Picture a single leucine on a protein strand, with prolines close by and room around it for aromatic rings to gather. That leucine lay in the middle of our site, on a DUF4232 domain-containing protein from Rhodanobacteraceae, and the binder facing it was a nanobody.

Here is the target: MLALLAMTALAAAPATVPASPCRAETLALRTDGENGNFDGMSHGGTRLIVRNTGSSDCLLPGLPTVIFLDADGKTLATERKAPAGMHPGPVVLPVRLAPGAEASTPLRWVSGEVYDDSRCVSIARVRVRYGAKALVEGPASGRICAPGDAPAAVEQPPLSLTK

And here is the starting nanobody: QVQLQESGGGLVQPGGSLRLSCAASGRIFSDYFTSWFRQAPGKEREFVATAFWSSSEPFYADSVQGRFTVSRDNAKNTVYLQMNSLKPEDTAVYYCAIINYLSPGKAEVYWGQGTQVTVSS

Predicted starting complex, target first:
Amino acid sequence: MLALLAMTALAAAPATVPASPCRAETLALRTDGENGNFDGMSHGGTRLIVRNTGSSDCLLPGLPTVIFLDADGKTLATERKAPAGMHPGPVVLPVRLAPGAEASTPLRWVSGEVYDDSRCVSIARVRVRYGAKALVEGPASGRICAPGDAPAAVEQPPLSLTK
Amino acid sequence: QVQLQESGGGLVQPGGSLRLSCAASGRIFSDYFTSWFRQAPGKEREFVATAFWSSSEPFYADSVQGRFTVSRDNAKNTVYLQMNSLKPEDTAVYYCAIINYLSPGKAEVYWGQGTQVTVSS
Repeated sequence: MLALLAMTALAAAPATVPASPCRAETLALRTDGENGNFDGMSHGGTRLIVRNTGSSDCLLPGLPTVIFLDADGKTLATERKAPAGMHPGPVVLPVRLAPGAEASTPLRWVSGEVYDDSRCVSIARVRVRYGAKALVEGPASGRICAPGDAPAAVEQPPLSLTK
Repeated sequence: QVQLQESGGGLVQPGGSLRLSCAASGRIFSDYFTSWFRQAPGKEREFVATAFWSSSEPFYADSVQGRFTVSRDNAKNTVYLQMNSLKPEDTAVYYCAIINYLSPGKAEVYWGQGTQVTVSS
């Protein structure tokens, strides 16, 4: 009886349930243009959304690496930029996702030929890396531009829970 | 309640190694996640690595992947950060933290005092 009582006491609310890292096979990745909310004359973007399709809580980094790919599967050179006026911000913590919960971030970039030597490419997929091997990938679209051979800047705030 | 003590920082040449320790006292360690963060002067405190209670693979920031390793000694309630192939860019105060996720969008964080790591010739 001693062990049973100890087990129930250790599991008492409001204690958090230990979580594991989110596994790629229990995540779904999508993008949402929000009915043109990201579209402008020379800029584009999308909301990047990660959903826990598994049956237990899992943990994601708050600033995962976002990788864009073209239709041929070639990685596009990008560089994360913090949103203007957001720094210094609060410490970015890992996000805990309950089953069915989503975390998202609004991504923004230059989509027009606004540079003397503009280089633009079409995005076909997006990949999120959150650890050494954890990748989740999904379809994406958009035109992203950069000057010359420079990486394209992507404005990426930390992930936040949406629902 | 939970108290954290970092140790193991110091001055090291580029290419060198250090091992940081984060000893916890108070609440049982298995109920929380232990993470390492770092803060260079004039910069935001940034995520470095997360140790999990289970044998699950830790999360690492891209900037340290392959060079840093997190491990745990549950008998000592201690988490370690082994830092190899150190670069000047790794110079920072290193903090361990225990994060208690209370509800969606709310977290309680217990910070250690920090330990200075300086990578310089």

Every structure and outcome here reflects how a predictive model saw the interface, and none came from the bench. Positions are numbered straight along each chain, with no antibody scheme.

The leucine was target L59, and the binder's F33, F52, F59 and Y101 all leaned on it. Further along, binder I99 and V109 covered target L93, while framework residues F37, R45 and W111 met target V91. Binder D62 held target T65 by a hydrogen bond and R129 by a salt bridge. This sequence was our first working design.

We begin with F59E and A107G. In CDR2, binder F59 lay against target P21, L59, L60, P61 and Y130, while A107 in CDR3 only grazed L93. The calculation strongly disfavored this mutant and could not place it reliably. Putting a charge on a largely nonpolar patch was a plausible cause, though the glycine may also have loosened CDR3.

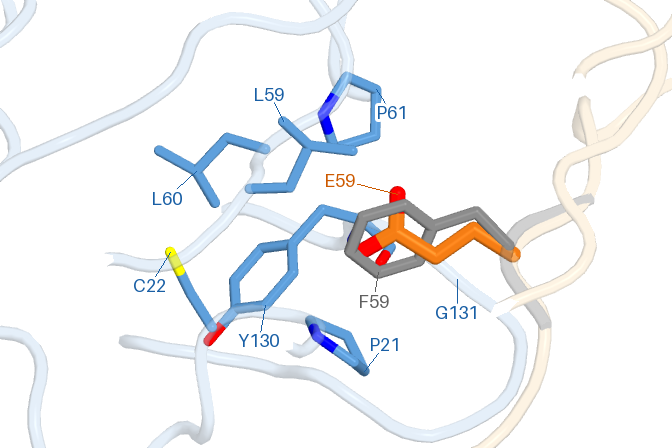
F59E laid onto the earlier design's pose, with the old side chain gray, the new one orange and target residues, including P21, L59 and Y130, blue. Here and below, any dashes link polar atoms that lie close in one sampled model; the discussion ignores those that don't recur across predictions.

Next came S103T, at a CDR3 serine with no lasting contact with the target. It was predicted to destabilize the complex severely, and no dependable arrangement emerged. The contacts did not explain why one added methyl group should matter so much.

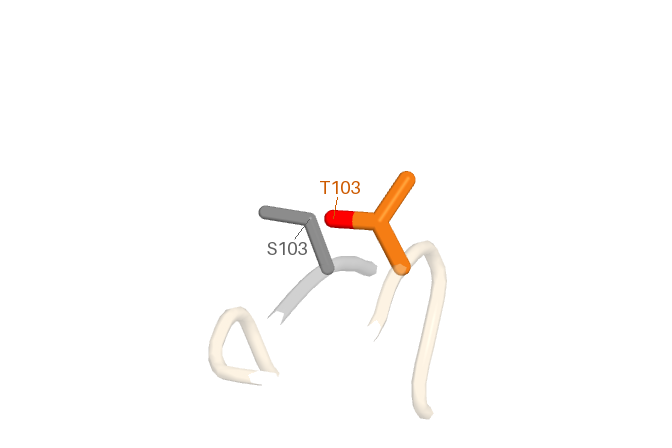
S103T, with no target residue near enough to be drawn.

Then S56T was paired with Y101K. Binder S56 in CDR2 rested on target P21. Y101 in CDR3 lay against target L59 and R96 and made a hydrogen bond to the backbone of P94. The result was a far poorer predicted binder, with no clear position on the target. Lysine would remove the ring and bring a positive charge toward R96, although the threonine could have contributed too.

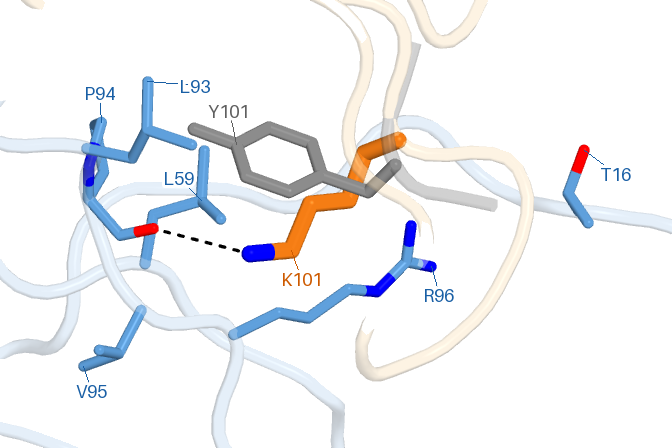
Y101K among target residues including L59, P94 and R96.

Now take E57D, which shortened a CDR2 glutamate that brushed target P21 and K133. This mutation was expected to help, and the mutant became the working design. The aspartate still made only light contact, with P21, A132 and K133, and binder Q65 came off target A132. Perhaps the shorter acid sat more comfortably at this edge, but the contacts offered no clear reason.

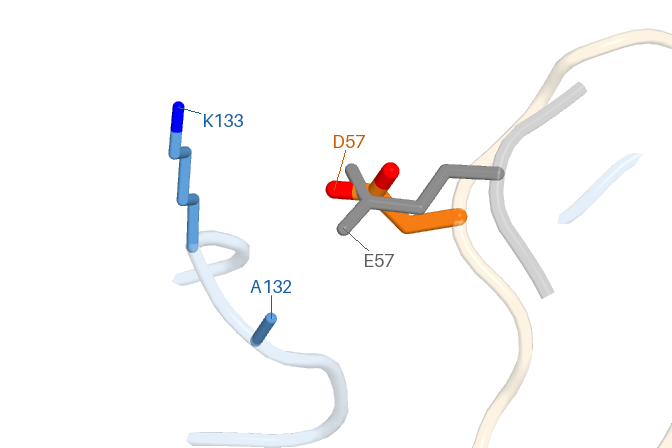
E57D beside target A132 and K133.

With D57 in place, we turn to Y101N. The tyrosine was resting on target L59, P94 and R96, with its hydrogen bond to the P94 backbone. The mutation was expected to hurt badly, and the model found no convincing way to seat the nanobody. Asparagine can make hydrogen bonds, but it probably lacked the reach and the broad surface of the ring.

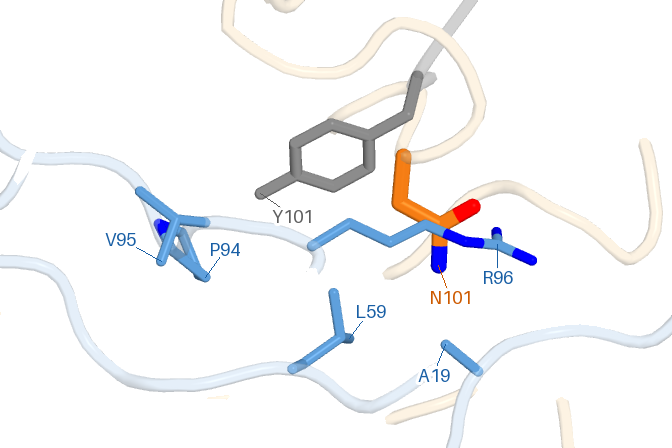
Y101N with nearby target residues including L59, P94 and R96.

What about a larger ring? Y101W replaced the same tyrosine, with the same packing and backbone bond. It too was strongly disfavored by the calculation. Tryptophan still lay on target L59, P94 and R96 and even reached V95, but the hydrogen bond was gone, and binder E44 lost its packing on target G89. Extra surface apparently could not substitute for tyrosine's particular shape and polar contact.

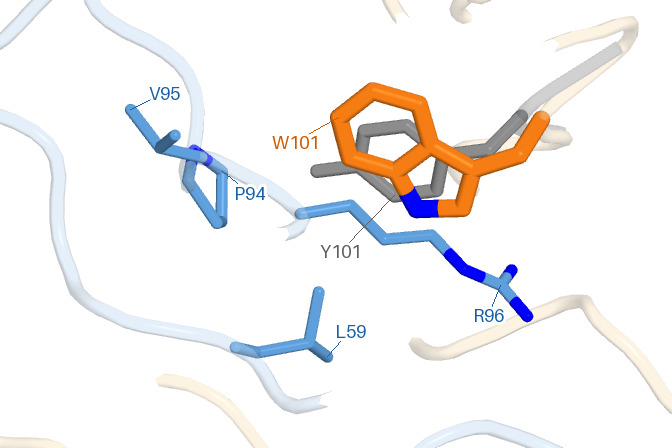
Y101W with target L59, P94, V95 and R96.

F59V and Y101K then arrived together, changing the binder ring that spanned target P21 to Y130 and the one that sat between L59 and R96. A large destabilization of the complex was predicted, and the placement became uncertain. Valine is nonpolar but covers much less ground than phenylalanine. Still, Y101K had already appeared in a poor mutant, so the valine's share was unknown.

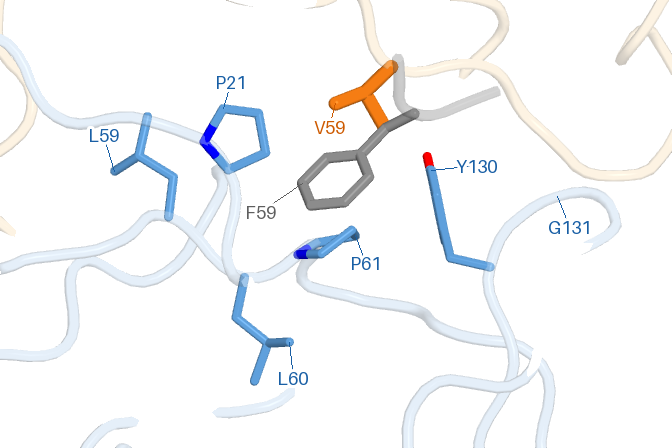
F59V facing target residues including P21, L59, P61 and Y130.

Consider S35G with Y101F. Binder S35 in CDR1 just reached target P94, the residue whose backbone Y101 bonded. This was a much poorer predicted binder, with no trustworthy model of the complex. Phenylalanine is tyrosine without the hydroxyl, so the result fit a need for that polar group. With the glycine also present, that remained an inference.

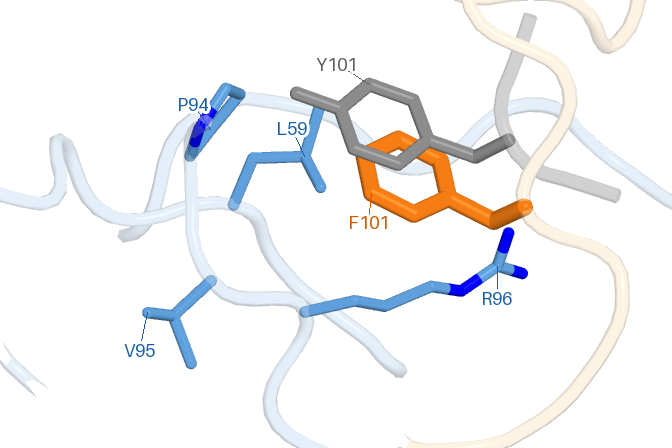
Y101F alongside target L59, P94, V95 and R96.

Another mutant combined I28L and P58A. Binder I28 in CDR1 had no regular partner on the target, and P58 in CDR2 skimmed G131. The pair was predicted to stabilize the complex, and both mutations joined D57 in the working design.

L28 stayed clear of the target, and A58 lightly met Y130. Around them, binder D57 settled onto target P21 and F59 extended to P94, while S56 gave up P21 and I99 gave up P94. Removing the proline may have let its neighbors adjust, but neither mutation was tested alone.

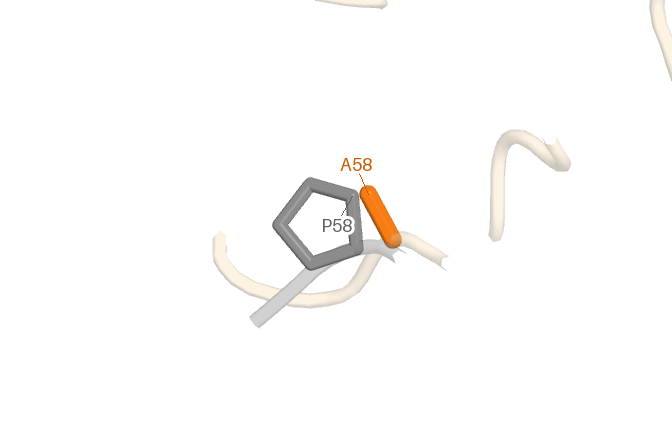
P58A, with no target residue within drawing distance.

From there we move to F52W with F59P, both in CDR2. Binder F52 covered target S20, P21 and L59, and F59 covered the adjoining patch, now including P94. The calculation came down heavily against this pair and gave no reliable binding geometry. Tryptophan might have crowded its site, while proline would remove a ring and restrict the backbone. Either could have been enough.

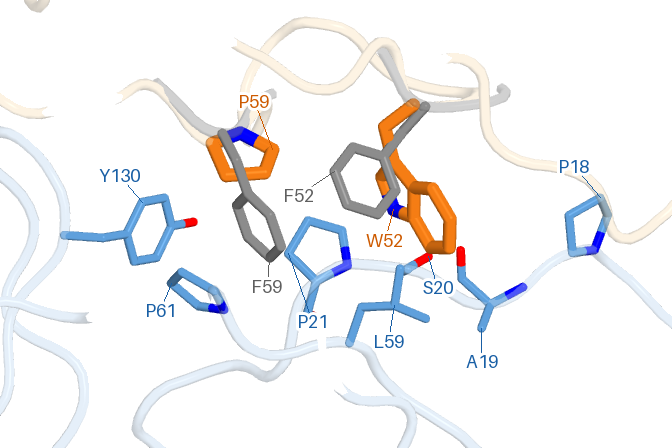
F52W and F59P laid onto the earlier design's pose, near target residues including S20, P21, L59 and Y130.

In CDR3, I99V came with N100R. Binder I99 sat on target L93, and N100 had no persistent contact. Predicted binding was essentially unchanged, so the working design stayed as it was.

Valine kept hold of L93, and the arginine grazed target T16. Binder S30 gained packing on P18 and a hydrogen bond between its backbone and that of A19, and D31 reached T16. In exchange, binder D31 lost a salt bridge to target R96, W53 left P18 and V109 left L93. These gains and losses may simply have canceled.

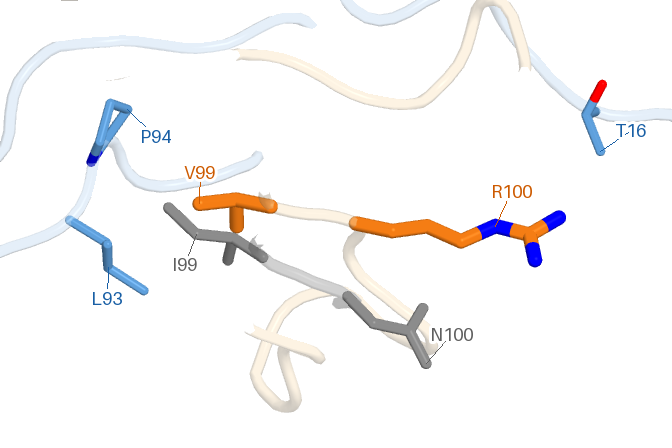
I99V and N100R with target T16, L93 and P94.

F52Y was then tried with G105S. Binder F52 lay on target S20, P21 and L59, while G105 in CDR3 made glancing contact with L161. Together they were expected to hurt a great deal, and the nanobody's position could no longer be resolved. The hydroxyl may have found no room or partner, or the loop may have needed a backbone shape that suits glycine.

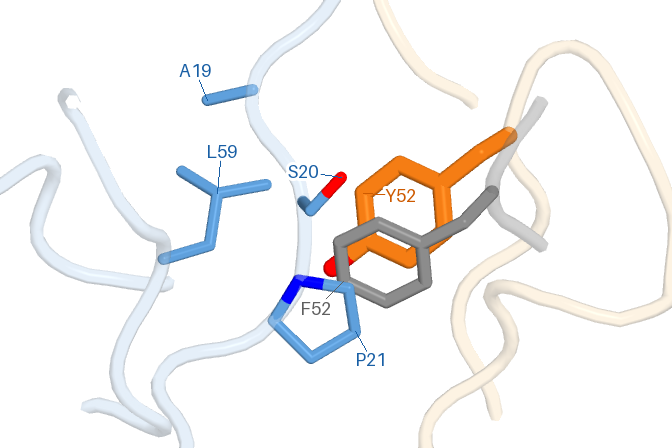
F52Y next to target A19, S20, P21 and L59.

Over in CDR1, D31F replaced an aspartate that rested on target P18 and paired with R96. This mutant was a poorer predicted binder, though by less than the large drops we have seen. The phenylalanine lay on target T16 and kept neither original contact. Losing the charge pair probably mattered, although I99V with N100R had lost it without a net cost, perhaps through compensating contacts.

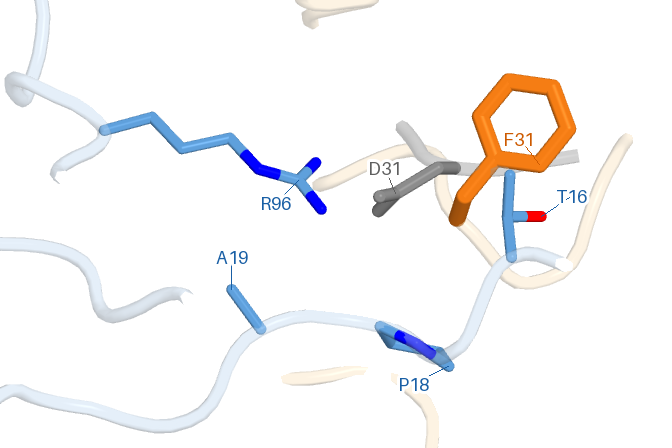
D31F among target T16, P18, A19 and R96.

Now look at F59D with P104F. Binder F59 had its broad footing around target L59, and P104 in CDR3 only brushed L161. The pair was predicted to destabilize the complex greatly, leaving no credible docked structure. As with glutamate, an acid probably suited this nonpolar patch poorly, but replacing the proline could also have reshaped CDR3.

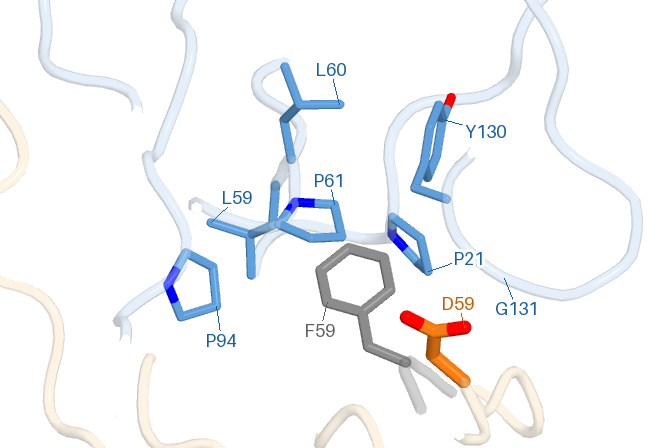
F59D opposite target residues including P21, L59, P61, P94 and Y130.

F33V was combined with D57E, a return to the original glutamate. Binder F33 in CDR1 touched target P18, A19 and L59, and D57 by now both lay on P21 and formed a salt bridge with R23. The calculation had no real preference, and the working design was retained. Valine kept only L59, glutamate kept only P21, and binder F59 slipped off target P94. In this setting, it seemed, neither the ring at 33 nor the bridge to R23 was indispensable.

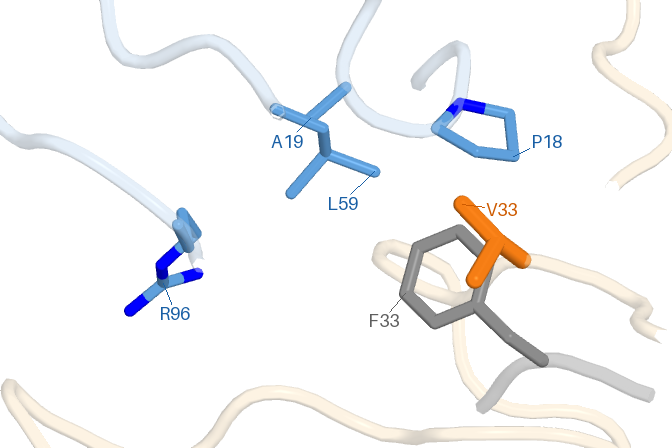
F33V with target P18, A19, L59 and R96.

F33Y added a hydroxyl to that same ring, over target P18, A19 and L59. It was expected neither to help nor to hurt, and was not carried forward. Tyrosine preserved the packing and added a hydrogen bond to the A19 backbone, while binder D31 picked up target T16. The new bond may only have repaid the cost of taking those polar groups out of water.

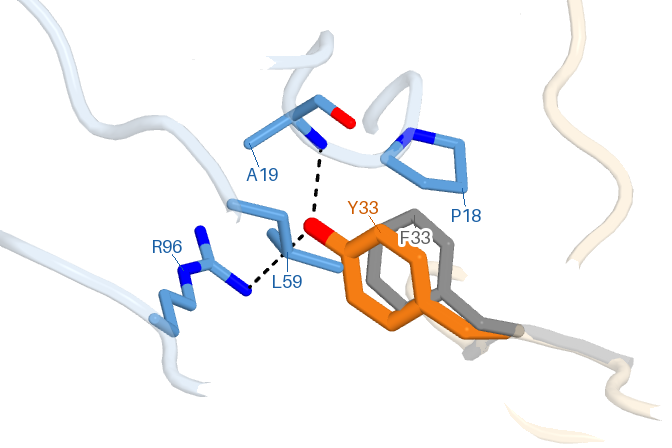
F33Y near target P18, A19, L59 and R96.

So the best design overall carried I28L, E57D and P58A. It was a far better predicted binder than the start, although confidence in its modelled interface was only moderate.

Here is its sequence: QVQLQESGGGLVQPGGSLRLSCAASGRLFSDYFTSWFRQAPGKEREFVATAFWSSSDAFYADSVQGRFTVSRDNAKNTVYLQMNSLKPEDTAVYYCAIINYLSPGKAEVYWGQGTQVTVSS

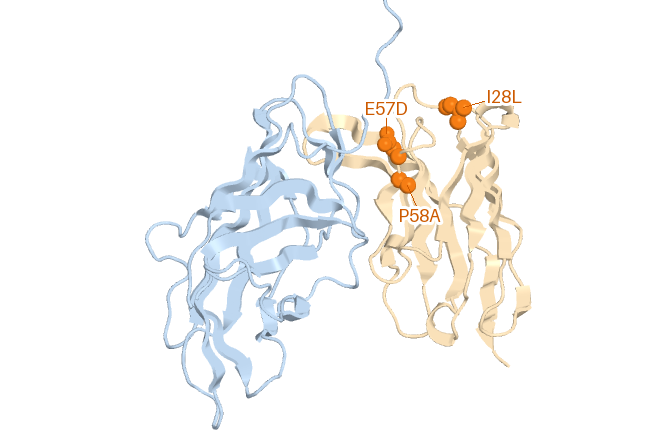
The whole final complex, with the target pale blue, the binder pale orange and the side chains that differ from the start as orange spheres.

What did this target want? The predictions favored aromatic packing around its L59 and the nearby prolines. The clearest case was tyrosine at binder position 101, bonding the target's P94 backbone, where neither asparagine nor tryptophan would do. They also supported keeping phenylalanine at binder positions 52 and 59, though every replacement there came with a second mutation. Position 33 was more forgiving, accepting tyrosine or, alongside D57E, valine.

Around that core, the favored design kept aliphatic binder residues at 99 and 109 on target L93, and F37, R45 and W111 on target V91, although of these only 99 was varied. Binder acids faced the target's arginines: D31 with R96, D57 with R23 and the untested D62 with R129. The predicted gains came from modest changes at the margins, D57 and the pair L28 and A58. The predictions argued against charges in place of the central rings, a ring in place of D31, and assuming that a CDR3 residue such as S103 is free to change because it makes no steady contact.